Designing a nanobody against a CARDB domain-containing protein from Longimonas

Target: MLSLLLLGGIGVGCGSDASSRSEDIEVRNFRYVEQPNGEREFTADVHNTGSEDIPIAQIEVSLFDETGAQMGTQHIEVEDIPSNGSRSFTQALAHDGPVGQARVNSVMVP

Starting nanobody, numbered sequentially along the chain: QVQLQESGGGLVQPGGSLRLSCAASGFTSSIRLMGWFRQAPGKEREFVAASPVKVRVANYADSVKGRFTISTDNAKNTVYLQMNSLNSGDTAVYYCAAAREDWFLNVRAEKYDYWGQGTQVTVSS

A model of the two together, with the target as the first chain:
Amino acid sequence: MLSLLLLGGIGVGCGSDASSRSEDIEVRNFRYVEQPNGEREFTADVHNTGSEDIPIAQIEVSLFDETGAQMGTQHIEVEDIPSNGSRSFTQALAHDGPVGQARVNSVMVP
Amino acid sequence: QVQLQESGGGLVQPGGSLRLSCAASGFTSSIRLMGWFRQAPGKEREFVAASPVKVRVANYADSVKGRFTISTDNAKNTVYLQMNSLNSGDTAVYYCAAAREDWFLNVRAEKYDYWGQGTQVTVSS
């Protein structure tokens, strides 16, 4: 019966630790801001709700112009996120064009 | 076509905690963002917190940062607001809201398509 092989696709289970740790990450108060000096940057708090430290998390941000058309993505890496703790980041926008909107598309723990 | 039902309000002493729930029913597959607003007597409705339904992202009003936590249970089409360290300034009717768009700056009430009836939270000694 192939149903056991689908449950044996328990690679979901083995990959669940990485996937489960990704579910332990919450991005809080993600903002796209232009500073008084003209720098455009992302800021947020990255919180780890899990019981184990997360050495690195990768946040994918989708970028959009003022009309809502997608312009690209930017990846942000955040290191050493303690269990039941947070790390703040400030990351310069790595795109030259007129970004009007942005949102977090995904969070991954490699 | 979407109905929102809040629960969990009540009377609490300063420093106490409450957990609000909001269950969505109807055409919930159209919802991309859920949030909480509140309105004290004689004041305009103000943003409290919001979270997209598919990504673990949350935005909070400055007045509640560090004290309130929004969370979702997509299997139950339910959003929660955990409110800790409550003070008298938190006294209000709390409204659940849902939107078909999830732009990260949806602090404005007019961006939300569906609203609950509200649940009263009263913080008094």

Every structure and binding outcome here is a computed prediction, untested by experiment.

The first mutant changes the nanobody's arginine 56 to tryptophan and tryptophan 103 to methionine, and is far less likely to bind, by the model. In the parent, Arg56 of CDR2 hydrogen-bonds to the backbone of the target's Glu23 and Ile25, while Trp103 of CDR3 rests against the target's Gln101. Tryptophan lacks arginine's charge and multiple hydrogen-bond donors, but the mutant has no reliable pose in which to check that explanation. The parent stays.

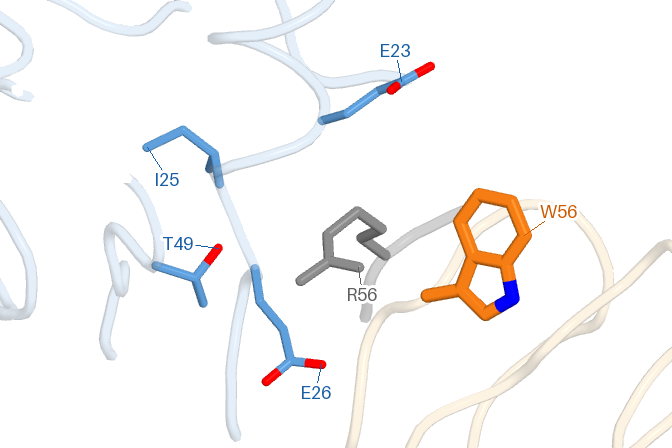
Arginine 56 to tryptophan, overlaid on the parent's pose near target Glu23, Ile25 and Glu26, with the old side chain gray, the new one orange and the target blue. In every panel, a dashed line is a polar contact in that particular model; the text follows the consensus of the predictions, so the two can differ.

Valine 57 to asparagine, alanine 58 to threonine and tryptophan 103 to leucine together score below the parent. The parent's Val57 packs against the target's Val104, and Ala58 pairs backbone to backbone with the target's Val27 and Asn29. Polar asparagine may suit a valine neighbor poorly, though the uncertain pose leaves the cause open.

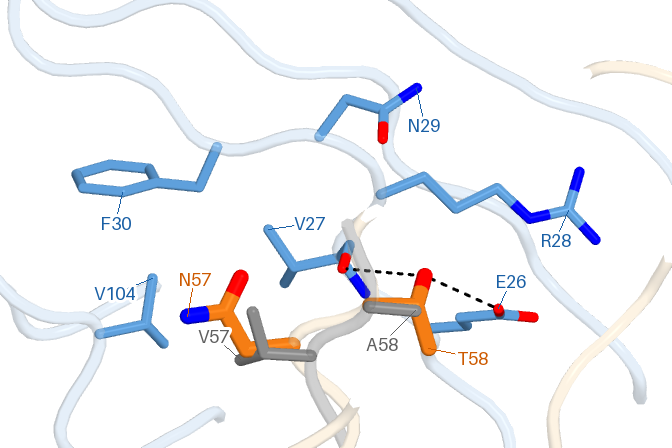
Valine 57 to asparagine and alanine 58 to threonine, with target Val27, Asn29 and Val104.

With asparagine 59 to phenylalanine and phenylalanine 104 to glutamine, predicted affinity increases. Asn59 only grazes the target's Asn29 and Phe30, whereas the broader ring packs against Asn29. Gln104 exchanges packing on the target's Tyr32 and Gln101 for contact with its Arg103 and a hydrogen bond to its Ala102 backbone. Either change could be responsible, and both enter the new parent.

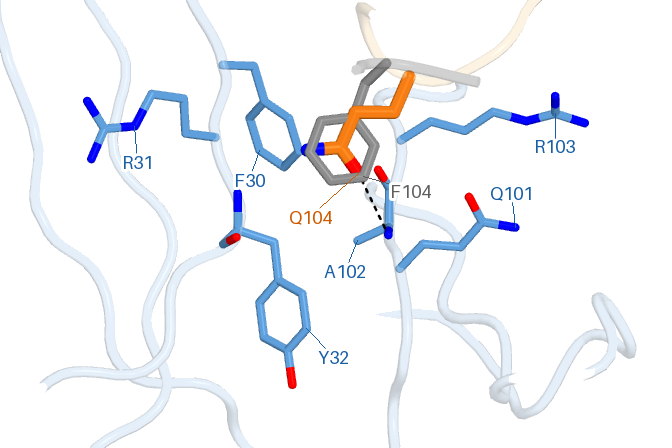
Phenylalanine 104 to glutamine, with target Tyr32, Gln101, Ala102 and Arg103.

Arginine 56 to tyrosine with aspartate 102 to glutamate is predicted to weaken binding sharply, and is dropped. No dependable pose emerges. An aromatic ring again replaces the arginine, and glutamate, although still negative, may be too long to reproduce Asp102's salt bridge with the target's Arg103.

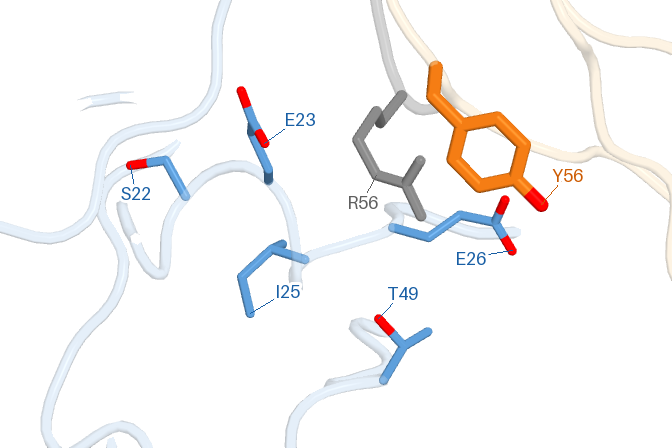
Arginine 56 to tyrosine, overlaid on the parent's pose near target Glu23, Ile25 and Glu26.

For alanine 58 to serine and valine 107 to glutamate, the predicted effect is positive. Serine keeps the backbone pairing and adds a hydrogen bond to the target's Glu26, a natural partner for a hydroxyl. The nanobody's framework residue Tyr60 also bonds to Glu26, and Trp103 reaches the target's Phe64. Neither residue at 107 makes a steady contact here. Both mutations are kept.

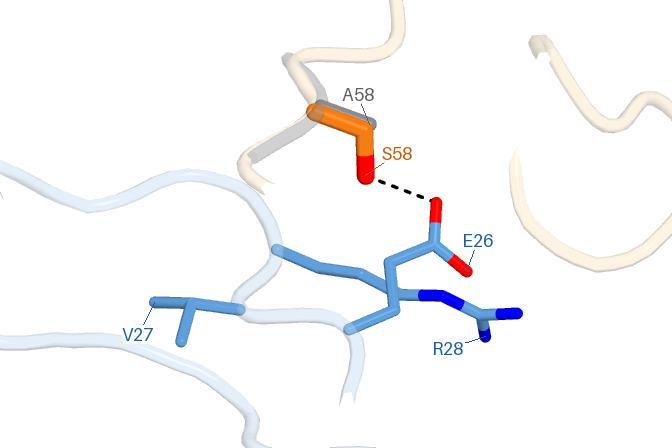
Alanine 58 to serine, with target Glu26, Val27 and Arg28.

A mutant combining proline 52 to tyrosine, glutamine 104 to phenylalanine and arginine 108 to serine scores above the parent and replaces it. Tyr52 reaches the target's Val104, which proline does not. Arg56 gains a salt bridge with the target's Glu26 while giving up its Ile25 hydrogen bond and Glu23 packing. Phe104 only brushes the target and position 108 has no steady contact, so the tyrosine and the salt bridge seem the likelier contributors.

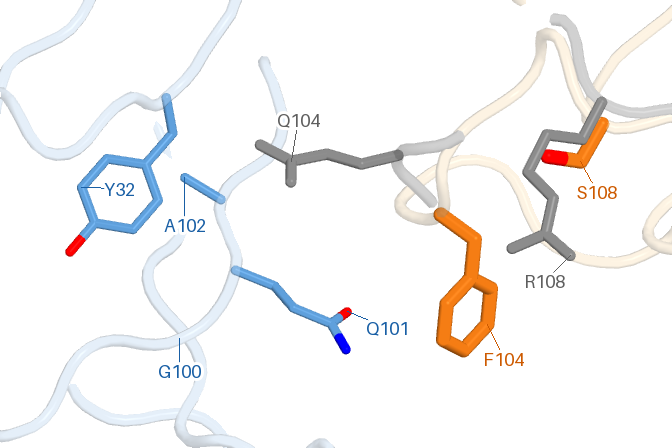
Glutamine 104 to phenylalanine and arginine 108 to serine, with target Tyr32, Gln101 and Ala102.

Valine 57 to tryptophan plus tryptophan 103 to glutamine is less likely to bind, by the model. The large ring at 57 spreads over the target's Val27, Phe30, Arg103 and Val104, but Tyr52 loses its hold on Val104, perhaps through crowding. Gln103 retains little of tryptophan's packing on the target's Gln101 and Arg103. The parent stands.

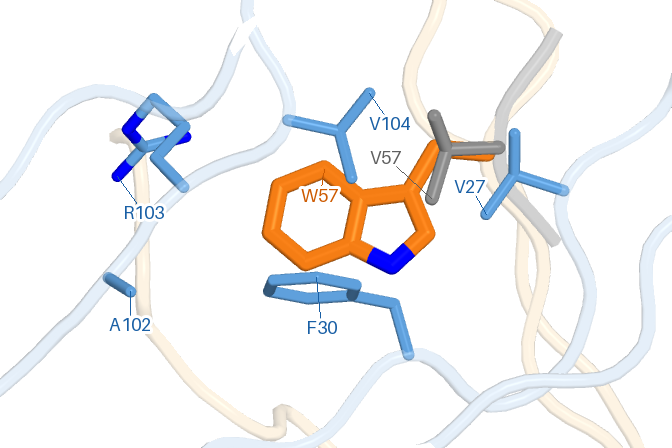
Valine 57 to tryptophan, with target Val27, Phe30, Arg103 and Val104.

When valine 57 goes to leucine, phenylalanine 59 to methionine and phenylalanine 104 to histidine, predicted affinity decreases steeply. Leu57 touches more of the target, yet Tyr52 again leaves the target's Val104. Met59 trades the target's Phe30 for Arg31, and His104 settles against its Gln101. Arg56 regains its earlier contacts but loses the Glu26 salt bridge. The added packing apparently cannot repay these losses, and the mutant is discarded.

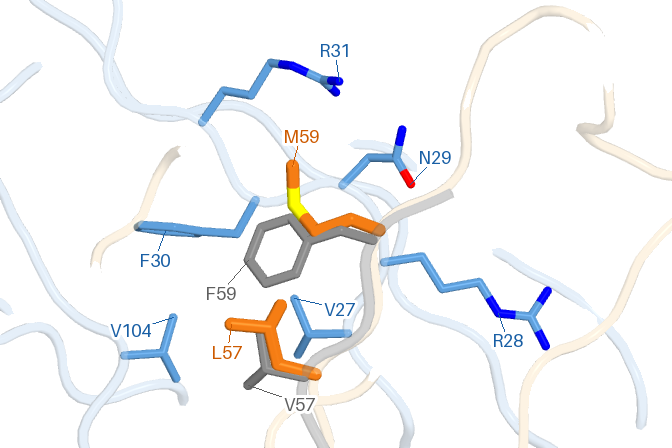
Valine 57 to leucine and phenylalanine 59 to methionine, with target Val27, Phe30, Arg31 and Val104.

Valine 55 to isoleucine and glutamate 107 to aspartate score level with the parent, which is retained. Either side chain at 55 leans on the target's Ser106. In this parent Glu107 forms a salt bridge with the target's Arg31. The shorter aspartate loses it, suggesting that this bridge matters little.

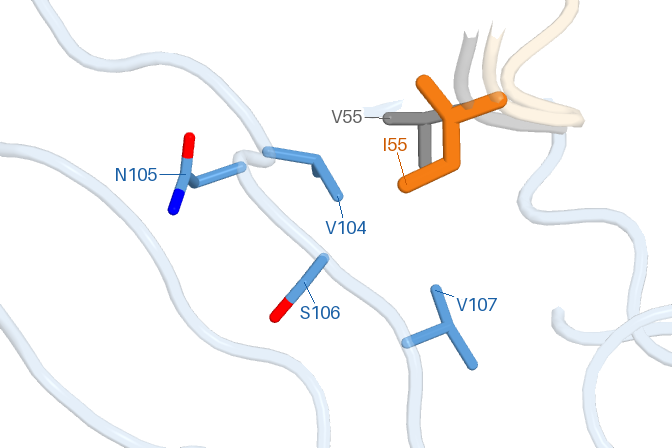
Valine 55 to isoleucine, with target Val104, Asn105, Ser106 and Val107.

The predicted effect of arginine 32 to isoleucine and phenylalanine 59 to valine is negative, so neither is kept. Removing Arg32 from CDR1 should relieve repulsion from the target's Arg103. However, the smaller Val59 loses the target's Phe30, and Tyr52 shifts from the target's Val104 to Arg103. Lost hydrophobic contact may outweigh any electrostatic relief.

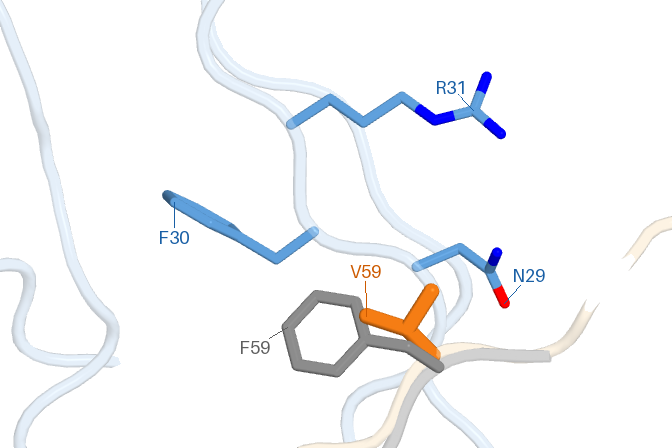
Phenylalanine 59 to valine, with target Asn29, Phe30 and Arg31.

Tyrosine 52 to alanine, valine 57 to isoleucine and aspartate 102 to arginine score far below the parent. Ile57 still meets the target's Val104, but Ala52 cannot reach it. Arg102 replaces a salt bridge with a positive charge beside the target's Arg103, a plausible source of much of the penalty. The parent is unchanged.

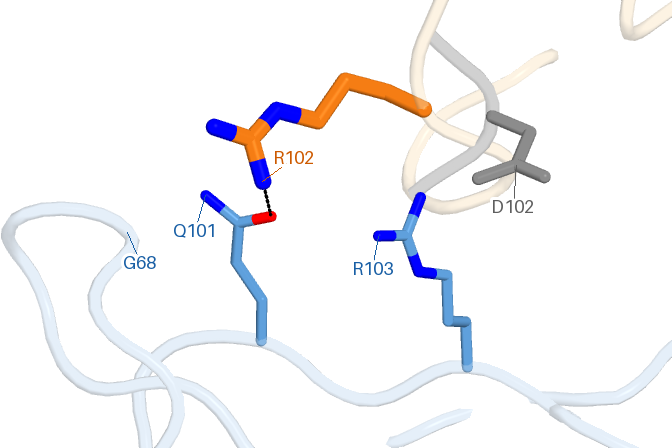
Aspartate 102 to arginine, with target Gly68, Gln101 and Arg103.

Serine 58 to threonine with phenylalanine 104 to serine is predicted to strengthen binding, and becomes the parent. Threonine preserves the Glu26 hydrogen bond and backbone pairing, and its branched side chain generally favors strand geometry. Ser104 gives up a marginal contact, while Tyr52 adds packing on the target's Arg103. Thr58 also appears in the second mutant, whose trouble may therefore lie with its other mutations.

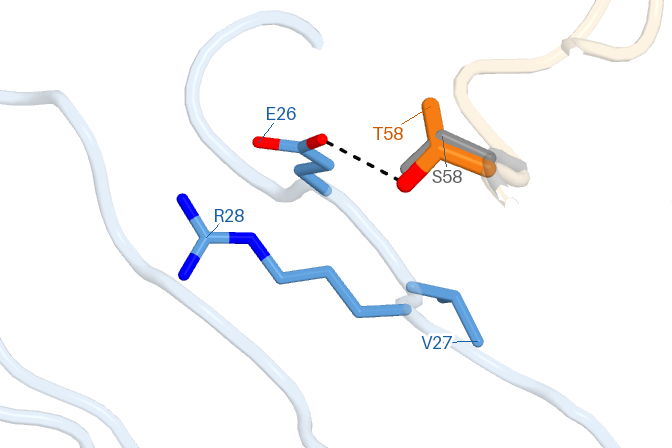
Serine 58 to threonine, with target Glu26, Val27 and Arg28.

Arginine 32 to lysine, valine 55 to tyrosine and tryptophan 103 to leucine make the nanobody much less likely to bind, by the model, and are set aside. The parent's Trp103 packs against the target's Phe64 and Gln101 and hydrogen-bonds to the latter. Leucine is smaller and cannot donate that bond, but without a trustworthy pose the other mutations remain suspects too.

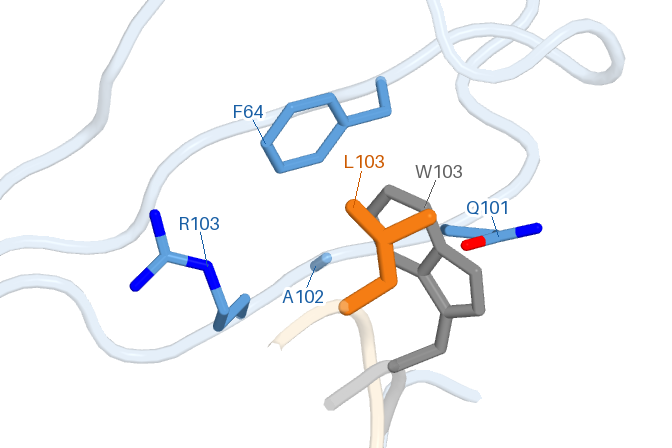
Tryptophan 103 to leucine, with target Phe64, Gln101 and Arg103.

After valine 55 to alanine and threonine 58 to valine, predicted affinity is essentially unchanged, and the parent stays. Ala55 sheds only faint contacts. Val58 keeps the backbone pairing and adds packing on the target's Arg28, but it and Tyr60 no longer hydrogen-bond to the target's Glu26. Trp103 also loses its hydrogen bond, while Tyr52 gains one to the target's Val104 backbone. The gains and losses appear to cancel.

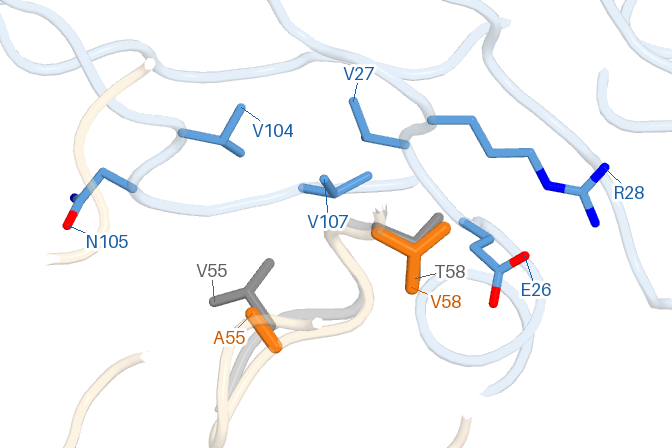
Threonine 58 to valine and valine 55 to alanine, with target Glu26, Arg28, Val104 and Asn105.

Valine 55 to threonine and serine 104 to alanine have a strongly negative predicted effect and are not adopted. The model cannot place this mutant with confidence. Neither position makes a firm contact in the parent, so the contacts do not explain the result.

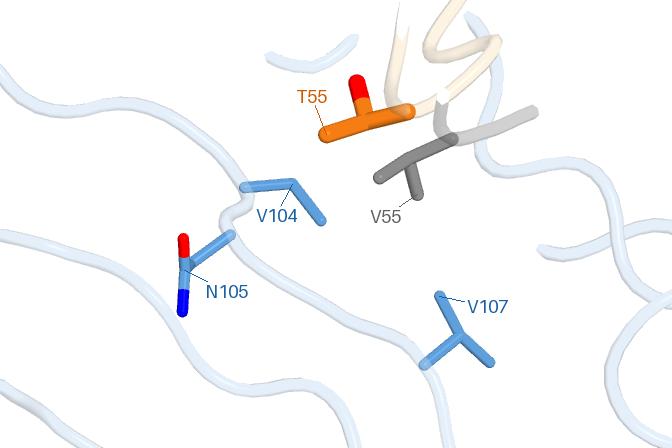
Valine 55 to threonine, with target Val104, Asn105 and Val107.

With arginine 56 to asparagine and tryptophan 103 to phenylalanine, the mutant scores below the parent. Asn56 keeps backbone pairing with the target's Val27 and bonds to its Ile25 backbone, but forfeits the Glu26 salt bridge and hydrogen bonds to Glu23 and Thr49. Phe103 packs on the target's Gln101 and Arg103, losing Phe64 and the Gln101 hydrogen bond. Both losses probably contribute.

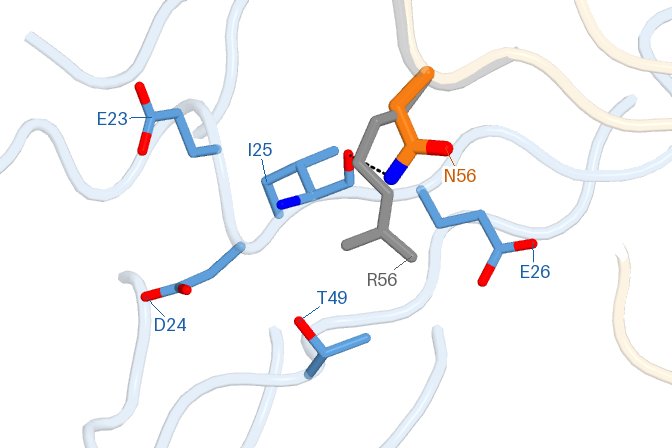
Arginine 56 to asparagine, with target Glu23, Ile25, Glu26 and Thr49.

The best design is thus the parent established by the twelfth mutant. It carries Tyr52, Thr58, Phe59, Ser104, Glu107 and Ser108, has a confidently modelled interface, and scores far above the starting nanobody.

Final nanobody: QVQLQESGGGLVQPGGSLRLSCAASGFTSSIRLMGWFRQAPGKEREFVAASYVKVRVTFYADSVKGRFTISTDNAKNTVYLQMNSLNSGDTAVYYCAAAREDWSLNESAEKYDYWGQGTQVTVSS

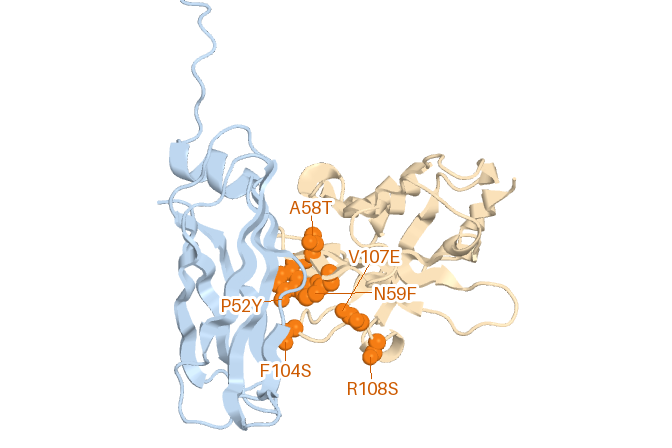
The final complex, with the target pale blue, the nanobody pale orange and side chains that differ from the start as orange spheres.

The predictions favor a CDR2 that pairs its backbone with the target's Val27 and Asn29. Around that pairing they favor a long, positive Arg56 for the target's acidic Glu23 and Glu26, and a compact residue at 58, where threonine bonds to Glu26 alongside Tyr60, although valine appears tolerated. Hydrophobic cover comes from aromatic Phe59 on the target's Asn29 and Phe30, and from Tyr52 with a modest Val57 on its Val104. In CDR3, they favor a short, acidic Asp102 facing the target's Arg103, and the large, hydrogen-bonding ring of Trp103 against its Phe64 and Gln101.

The changes to avoid, by these predictions, are replacing Arg56 or Trp103, enlarging Val57 or making it polar, giving up the ring at 59, and putting a positive charge at 102. Even a position with little contact, such as 55 or 104, is not necessarily free to vary. Because every mutant combines mutations, each of these preferences remains an inference.